Mutating a nanobody against the repressor FabR

The target was the HTH-type transcriptional repressor FabR from Dietzia.

Target sequence: MADGKSRAEKKRHTRSLIVAAAREKVATTGYHALAVRETARAAGVVPTGFYRHFESIEDLAIVVAEGTAATLARTVAEMIAEDPILETWPDVIVAAGRSDPHEWPALMRGLLDFDHPAYPVVAGAVSDAHRRIAITLSRMPELEGRSPDDVDALADIVVYDLMRTAIAAARGDGDADMECRHRLSAILC

Starting nanobody, numbered sequentially along the chain: QVQLQESGGGLVQPGGSLRLSCAASGSTIEDHNVGWYRQAPGKQREPVAISLGDRRIAYAEPVKGRFTISRDNAQNKVYLQMNSLKPEDTAVYYCWLWEFGSAKLSWGQGTQVTVSS

All structures and changes in binding described here were computed, not measured.

The first trial put leucine in place of the nanobody's Trp96, in CDR3, and following this mutation the binder was predicted to bind more weakly. Tryptophan had packed against the target's Pro120, whereas the leucine variant could not be placed on the target with confidence. Aromatic rings often stack well against proline, and the smaller leucine may have been unable to supply that surface. The starting design remained the baseline, the best design so far.

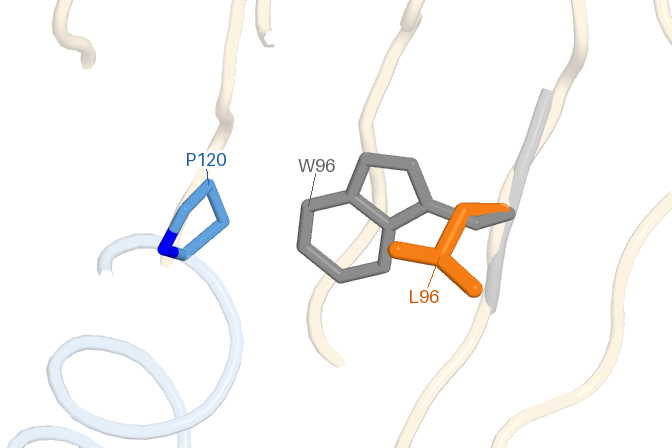
Leucine in place of Trp96 near the target's Pro120, with the variant laid onto the earlier pose, the old side chain in gray, the new one in orange and target residues in blue. Each close-up shows one of several predicted models, with close polar atoms joined by dashes; a bond that most other predictions lack is treated as absent in the text.

The next trial put valine in place of Gly53, in CDR2, and the variant's predicted affinity sank below the baseline. Glycine had only grazed the target's Ser127 and Arg131, and valine left no reliable model of the complex. A branched side chain may have crowded the site or restricted the loop's backbone, so glycine stayed.

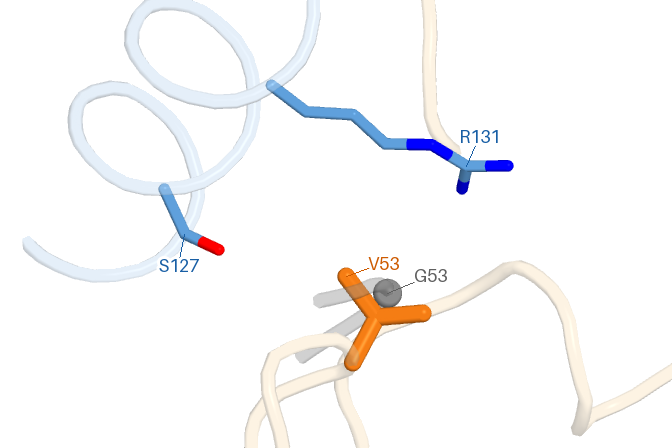
Valine in place of Gly53, with the target's Ser127 and Arg131.

The computed affinity conferred by arginine in place of Phe100, in CDR3, trailed that of the baseline. The phenyl ring had rested on the target's Asp128, Arg131 and Arg132, and the variant's binding position was uncertain. Although arginine might have paired with the aspartate, it would also have brought positive charge close to the target's arginines, a plausible source of repulsion. The mutation was dropped.

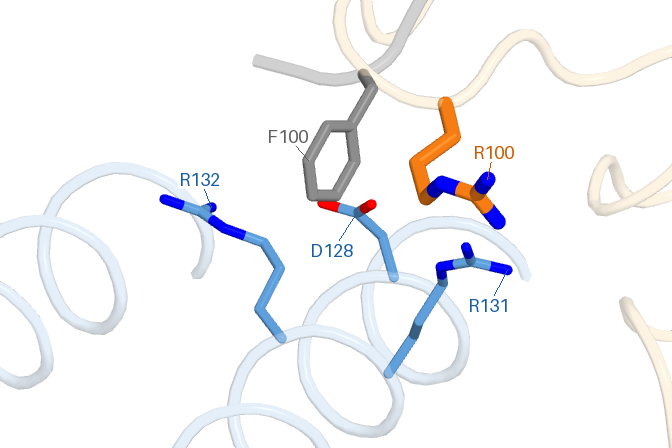
Arginine in place of Phe100, with the target's Asp128, Arg131 and Arg132.

With serine in place of Asn33, in CDR1, modelled binding was far stronger than for the baseline. Asparagine had made a hydrogen bond to the backbone of the target's Gly124, while serine only brushed Gly124 and Ser127. The gains appeared in CDR2, where the backbone of Gly53 formed a hydrogen bond to the target's Ser127 and Asp54 packed against His130 and Arg131. The smaller residue probably let the neighboring loop settle against the target helix, which was worth more than the lost bond. This variant became the baseline.

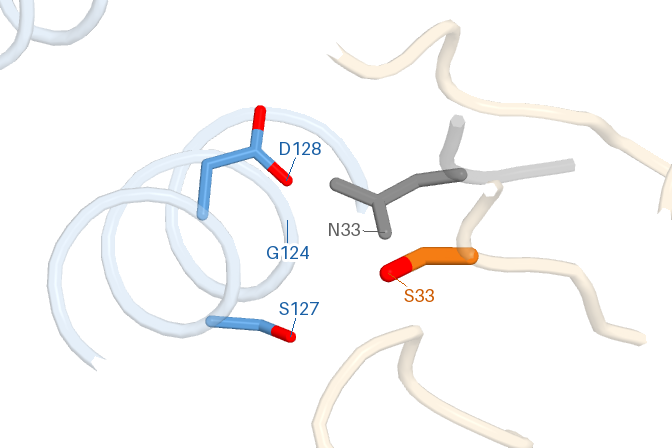
Serine in place of Asn33, with the target's Gly124, Ser127 and Asp128.

Following the introduction of glutamate in place of Asp54, the binder was expected to bind more weakly. Aspartate had hydrogen-bonded to the target's His130 and, through its own backbone, to Ser127, while also packing on Arg131. Glutamate held no lasting contact, and the binder's Leu52 came away from Ser127. New contacts elsewhere, including the binder's Arg55 against His130, did not compensate. The charge was unchanged, so the extra methylene presumably made the side chain a poorer fit for these partners. Aspartate was retained.

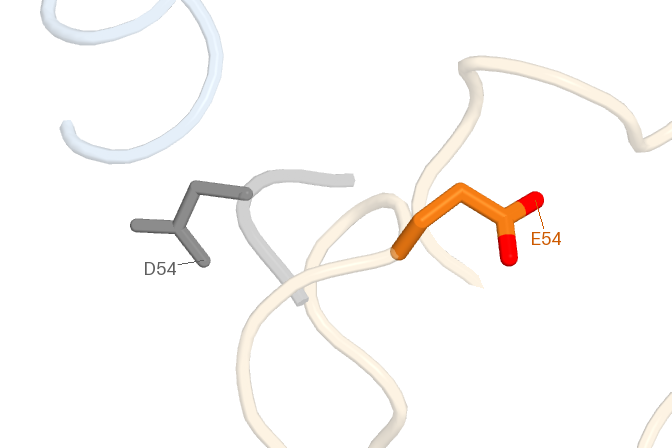
Glutamate in place of Asp54, with the old binder laid onto the new pose and no target residue near enough to be drawn.

Another trial put histidine in place of Ser33, and the predicted affinity fell far below the baseline. Serine had sat lightly against the target's Gly124 and Ser127, but histidine yielded no dependable bound structure. An imidazole ring was probably too bulky for a position so close to the helix, and serine stayed.

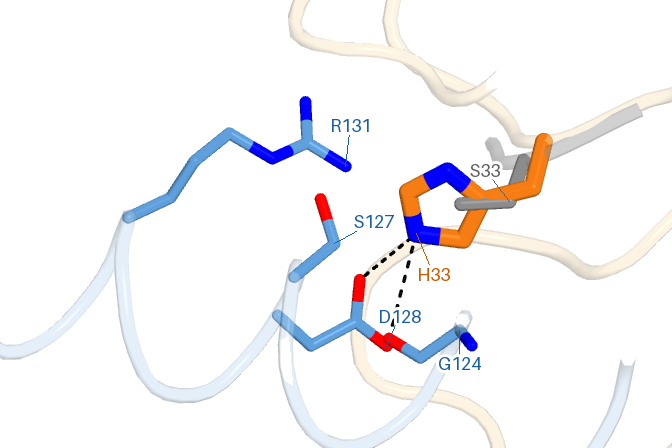
Histidine in place of Ser33, with the target's Gly124, Ser127, Asp128 and Arg131.

The modelled affinity conferred by phenylalanine in place of Ile50, in CDR2, lagged far behind that of the baseline. Isoleucine had packed on the target's Tyr119, and phenylalanine reached both Tyr119 and Pro120. However, the binder's Trp98 lost its hydrogen bond to the backbone of the target's Gly124. The larger ring may have shifted the surrounding interface, so that touching more of the target brought no benefit. Isoleucine was kept.

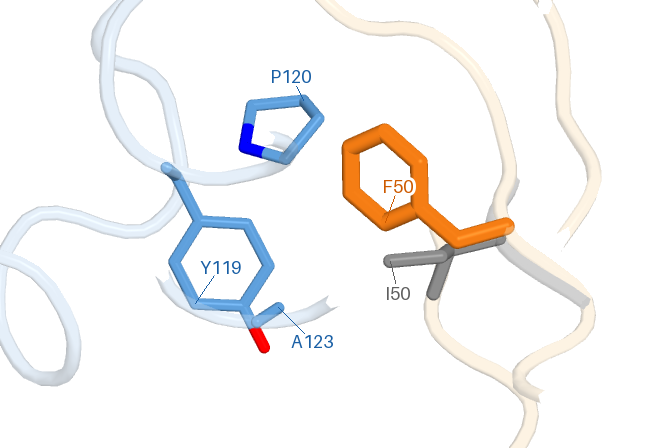
Phenylalanine in place of Ile50, with the target's Tyr119, Pro120 and Ala123.

With alanine in place of Phe100, computed binding was weaker than for the baseline. The ring's packing on the target's Asp128, Arg131 and Arg132 shrank to a faint touch on Asp128 and Arg131. The binder's Ala103 gained contact with the target's Ala70, but Asp54 left Arg131 and Trp98 lost a hydrogen bond to Asp128. Alanine seems to have given up these interactions without offering enough in return, and it was not adopted.

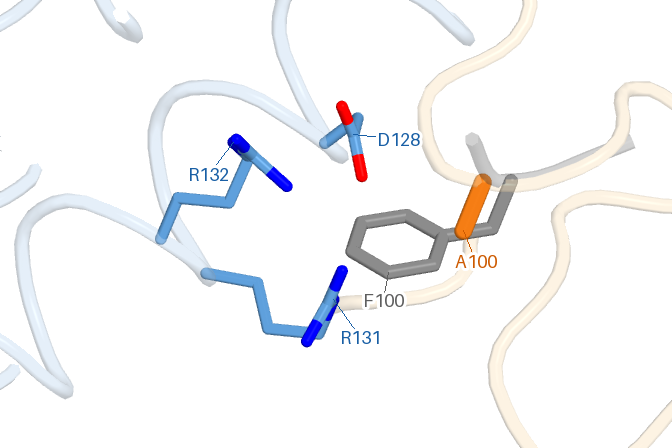
Alanine in place of Phe100, with the target's Asp128, Arg131 and Arg132.

Following the substitution of tyrosine in place of Trp98, in CDR3, the binder was predicted to bind more strongly. Tyrosine preserved the packing on the target's Ala69, Val121, Gly124 and Ala125, though not tryptophan's hydrogen bonds to Asp128 and the Gly124 backbone. The binder's Phe100 also slipped off Arg131. In exchange, its Ala103 packed on the target's Ala69 and Ala70, and its Lys104 formed a salt bridge with Glu66. The smaller aromatic ring apparently covered the same nonpolar patch while letting the rest of CDR3 approach the helix bearing Glu66. The variant became the baseline.

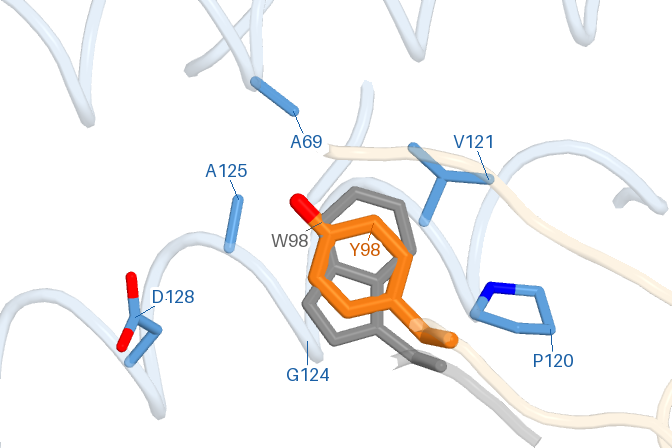
Tyrosine in place of Trp98, with the target's Ala69, Pro120, Val121, Gly124, Ala125 and Asp128.

A further trial put aspartate in place of Ser33, and the expected affinity dropped far below the baseline. Serine's light contact with the target's Gly124 and Ser127 gave way to a complex that could not be modelled with confidence. Aspartate is larger than serine, and burying its charge not far from the target's Asp128 was likely costly. Serine again stayed.

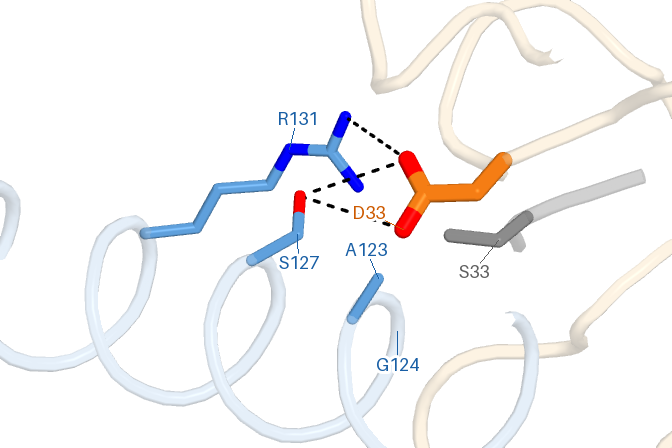
Aspartate in place of Ser33, with the target's Ala123, Gly124, Ser127 and Arg131.

The predicted affinity conferred by glycine in place of Phe100 exceeded that of the baseline. Phenylalanine had packed on the target's Asp128 and Arg132, whereas glycine scarcely met Ala73 and Asp128. The target's Arg131 also lost a salt bridge with the binder's Asp31 and packing with Asp54. These contacts did not explain the gain. Glycine may have allowed a loop conformation closed to alanine and arginine, although those residues had been tested before Tyr98 was present. Gly100 was carried into the new baseline.

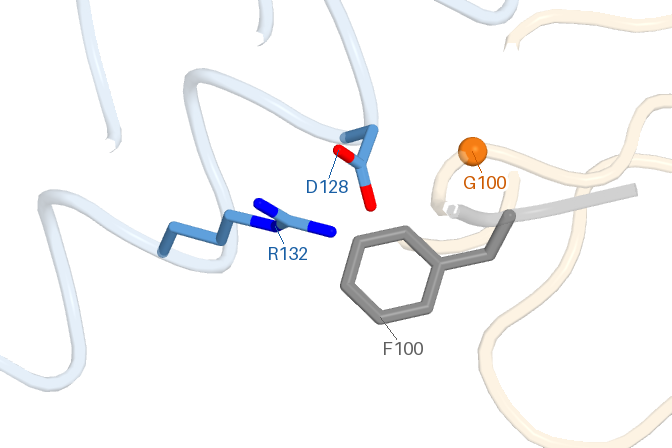
Glycine in place of Phe100, with the target's Asp128 and Arg132.

With glutamate in place of Asp54, now tested alongside Tyr98 and Gly100, modelled binding was about the same as for the baseline. Glutamate again gave up the hydrogen bonds and packing with the target's Ser127 and His130. This time the binder's Arg55 both packed on His130 and formed a salt bridge with the target's Asp156, which may have offset the loss. The same mutation could thus have different effects in different backgrounds. Aspartate remained.

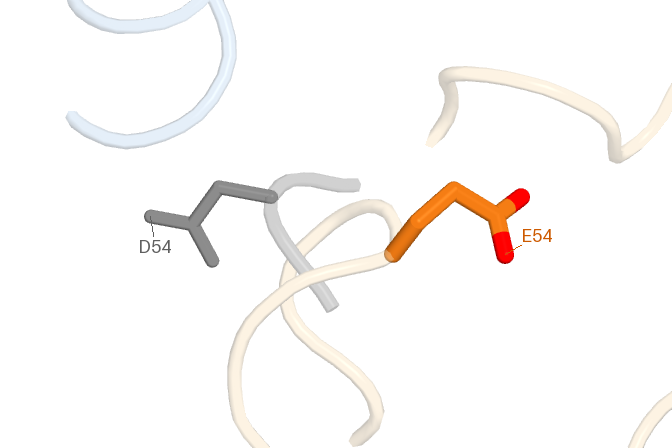
Glutamate in place of Asp54, with the old binder overlaid on the new pose and no target residue close enough to appear.

Following the introduction of tyrosine in place of Leu105, in CDR3, the binder was computed to bind far more weakly. Leucine had packed on the target's Ile62 and Val121, and its backbone had hydrogen-bonded to Glu66. Tyrosine kept the packing and reached Pro120, but lost that bond. The salt bridge from the binder's Lys104 to Glu66 also disappeared, as did the packing of Ala103 on Ala69 and of Gln44 on Pro117. The bulky ring probably pushed this stretch of the loop away from the target, and the mutation was discarded.

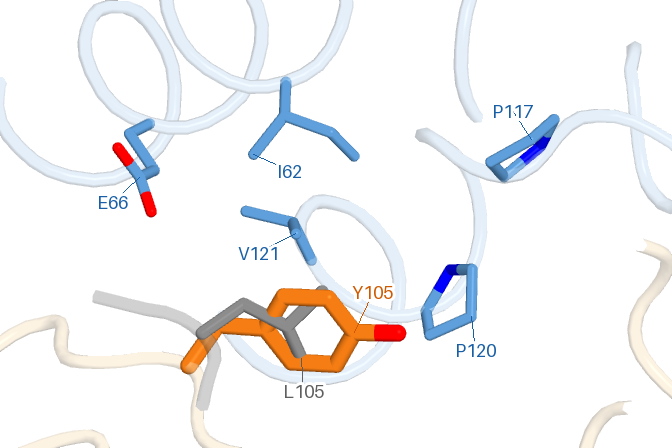
Tyrosine in place of Leu105, with the target's Ile62, Glu66, Pro117, Pro120 and Val121.

The next trial put serine in place of Asp31, in CDR1, and the predicted affinity stayed about level with the baseline. Aspartate had packed on the target's Arg131, which serine only skimmed, and the binder's Asp54 lost its packing on Ser127 and its hydrogen bond to His130. With its salt bridge already absent from the baseline, Asp31 was perhaps contributing little. The baseline was unchanged.

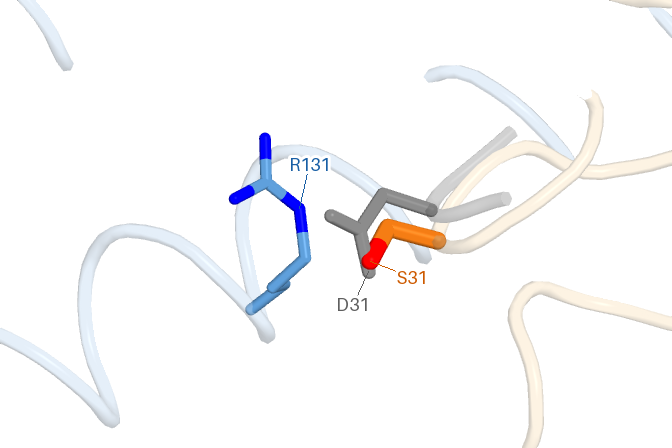
Serine in place of Asp31, with the target's Arg131.

The expected affinity conferred by isoleucine in place of Leu105 roughly equaled that of the baseline. Isoleucine preserved the backbone hydrogen bond to the target's Glu66 and the packing on Val121, although both it and the binder's Trp107 lost touch with Ile62. Together with the tyrosine result, this suggested that a compact side chain compatible with the Glu66 bond mattered more than contact with Ile62. Leucine was retained.

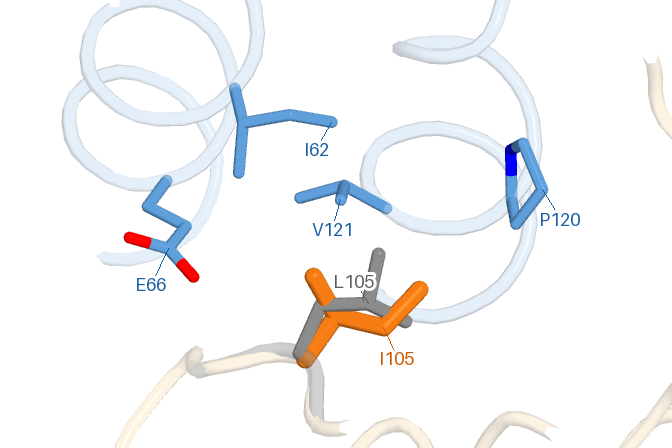
Isoleucine in place of Leu105, with the target's Ile62, Glu66, Pro120 and Val121.

The best design overall carried serine in place of Asn33, tyrosine in place of Trp98 and glycine in place of Phe100. It was predicted to bind far more strongly than the starting nanobody, and its interface was modelled with confidence.

Final sequence: QVQLQESGGGLVQPGGSLRLSCAASGSTIEDHSVGWYRQAPGKQREPVAISLGDRRIAYAEPVKGRFTISRDNAQNKVYLQMNSLKPEDTAVYYCWLYEGGSAKLSWGQGTQVTVSS

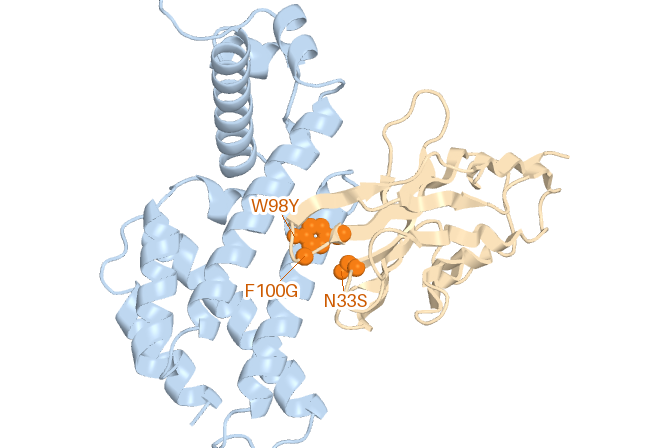
The whole final complex, with the target in pale blue, the binder in pale orange and the side chains that differ from the start as orange spheres.

Against FabR, the predictions favored well-fitted nonpolar side chains on the surface around the target's Pro120 and Val121. On the binder, this meant tryptophan at 96, tyrosine at 98, isoleucine at 50 and leucine or isoleucine at 105. The framework residues Tyr37, Gln44, Pro47 and Trp107, which were not varied, extended the interface over the target's Asp115 to Pro120, Glu58 and Ile62. Polar contacts flanked this core: the binder's Lys104 and the backbone at 105 engaged Glu66, Gly53 and Asp54 engaged Ser127, Asp54 also bonded to His130, and Arg56 paired with Asp156.

The predictions also favored very small residues facing the helix that runs from the target's Gly124 to Arg132, namely serine at binder position 33, glycine at 53 and, with Tyr98 present, glycine at 100. Position 31 tolerated serine, while glutamate at 54 was at best neutral. They disfavored bulk or charge at 33, valine at 53, leucine at 96, arginine or alanine at 100, and aromatic rings at 50 or 105. Every mutation that improved predicted binding made a side chain smaller, but shrinking one helped only at certain positions, probably where it let the loops settle more comfortably against the target.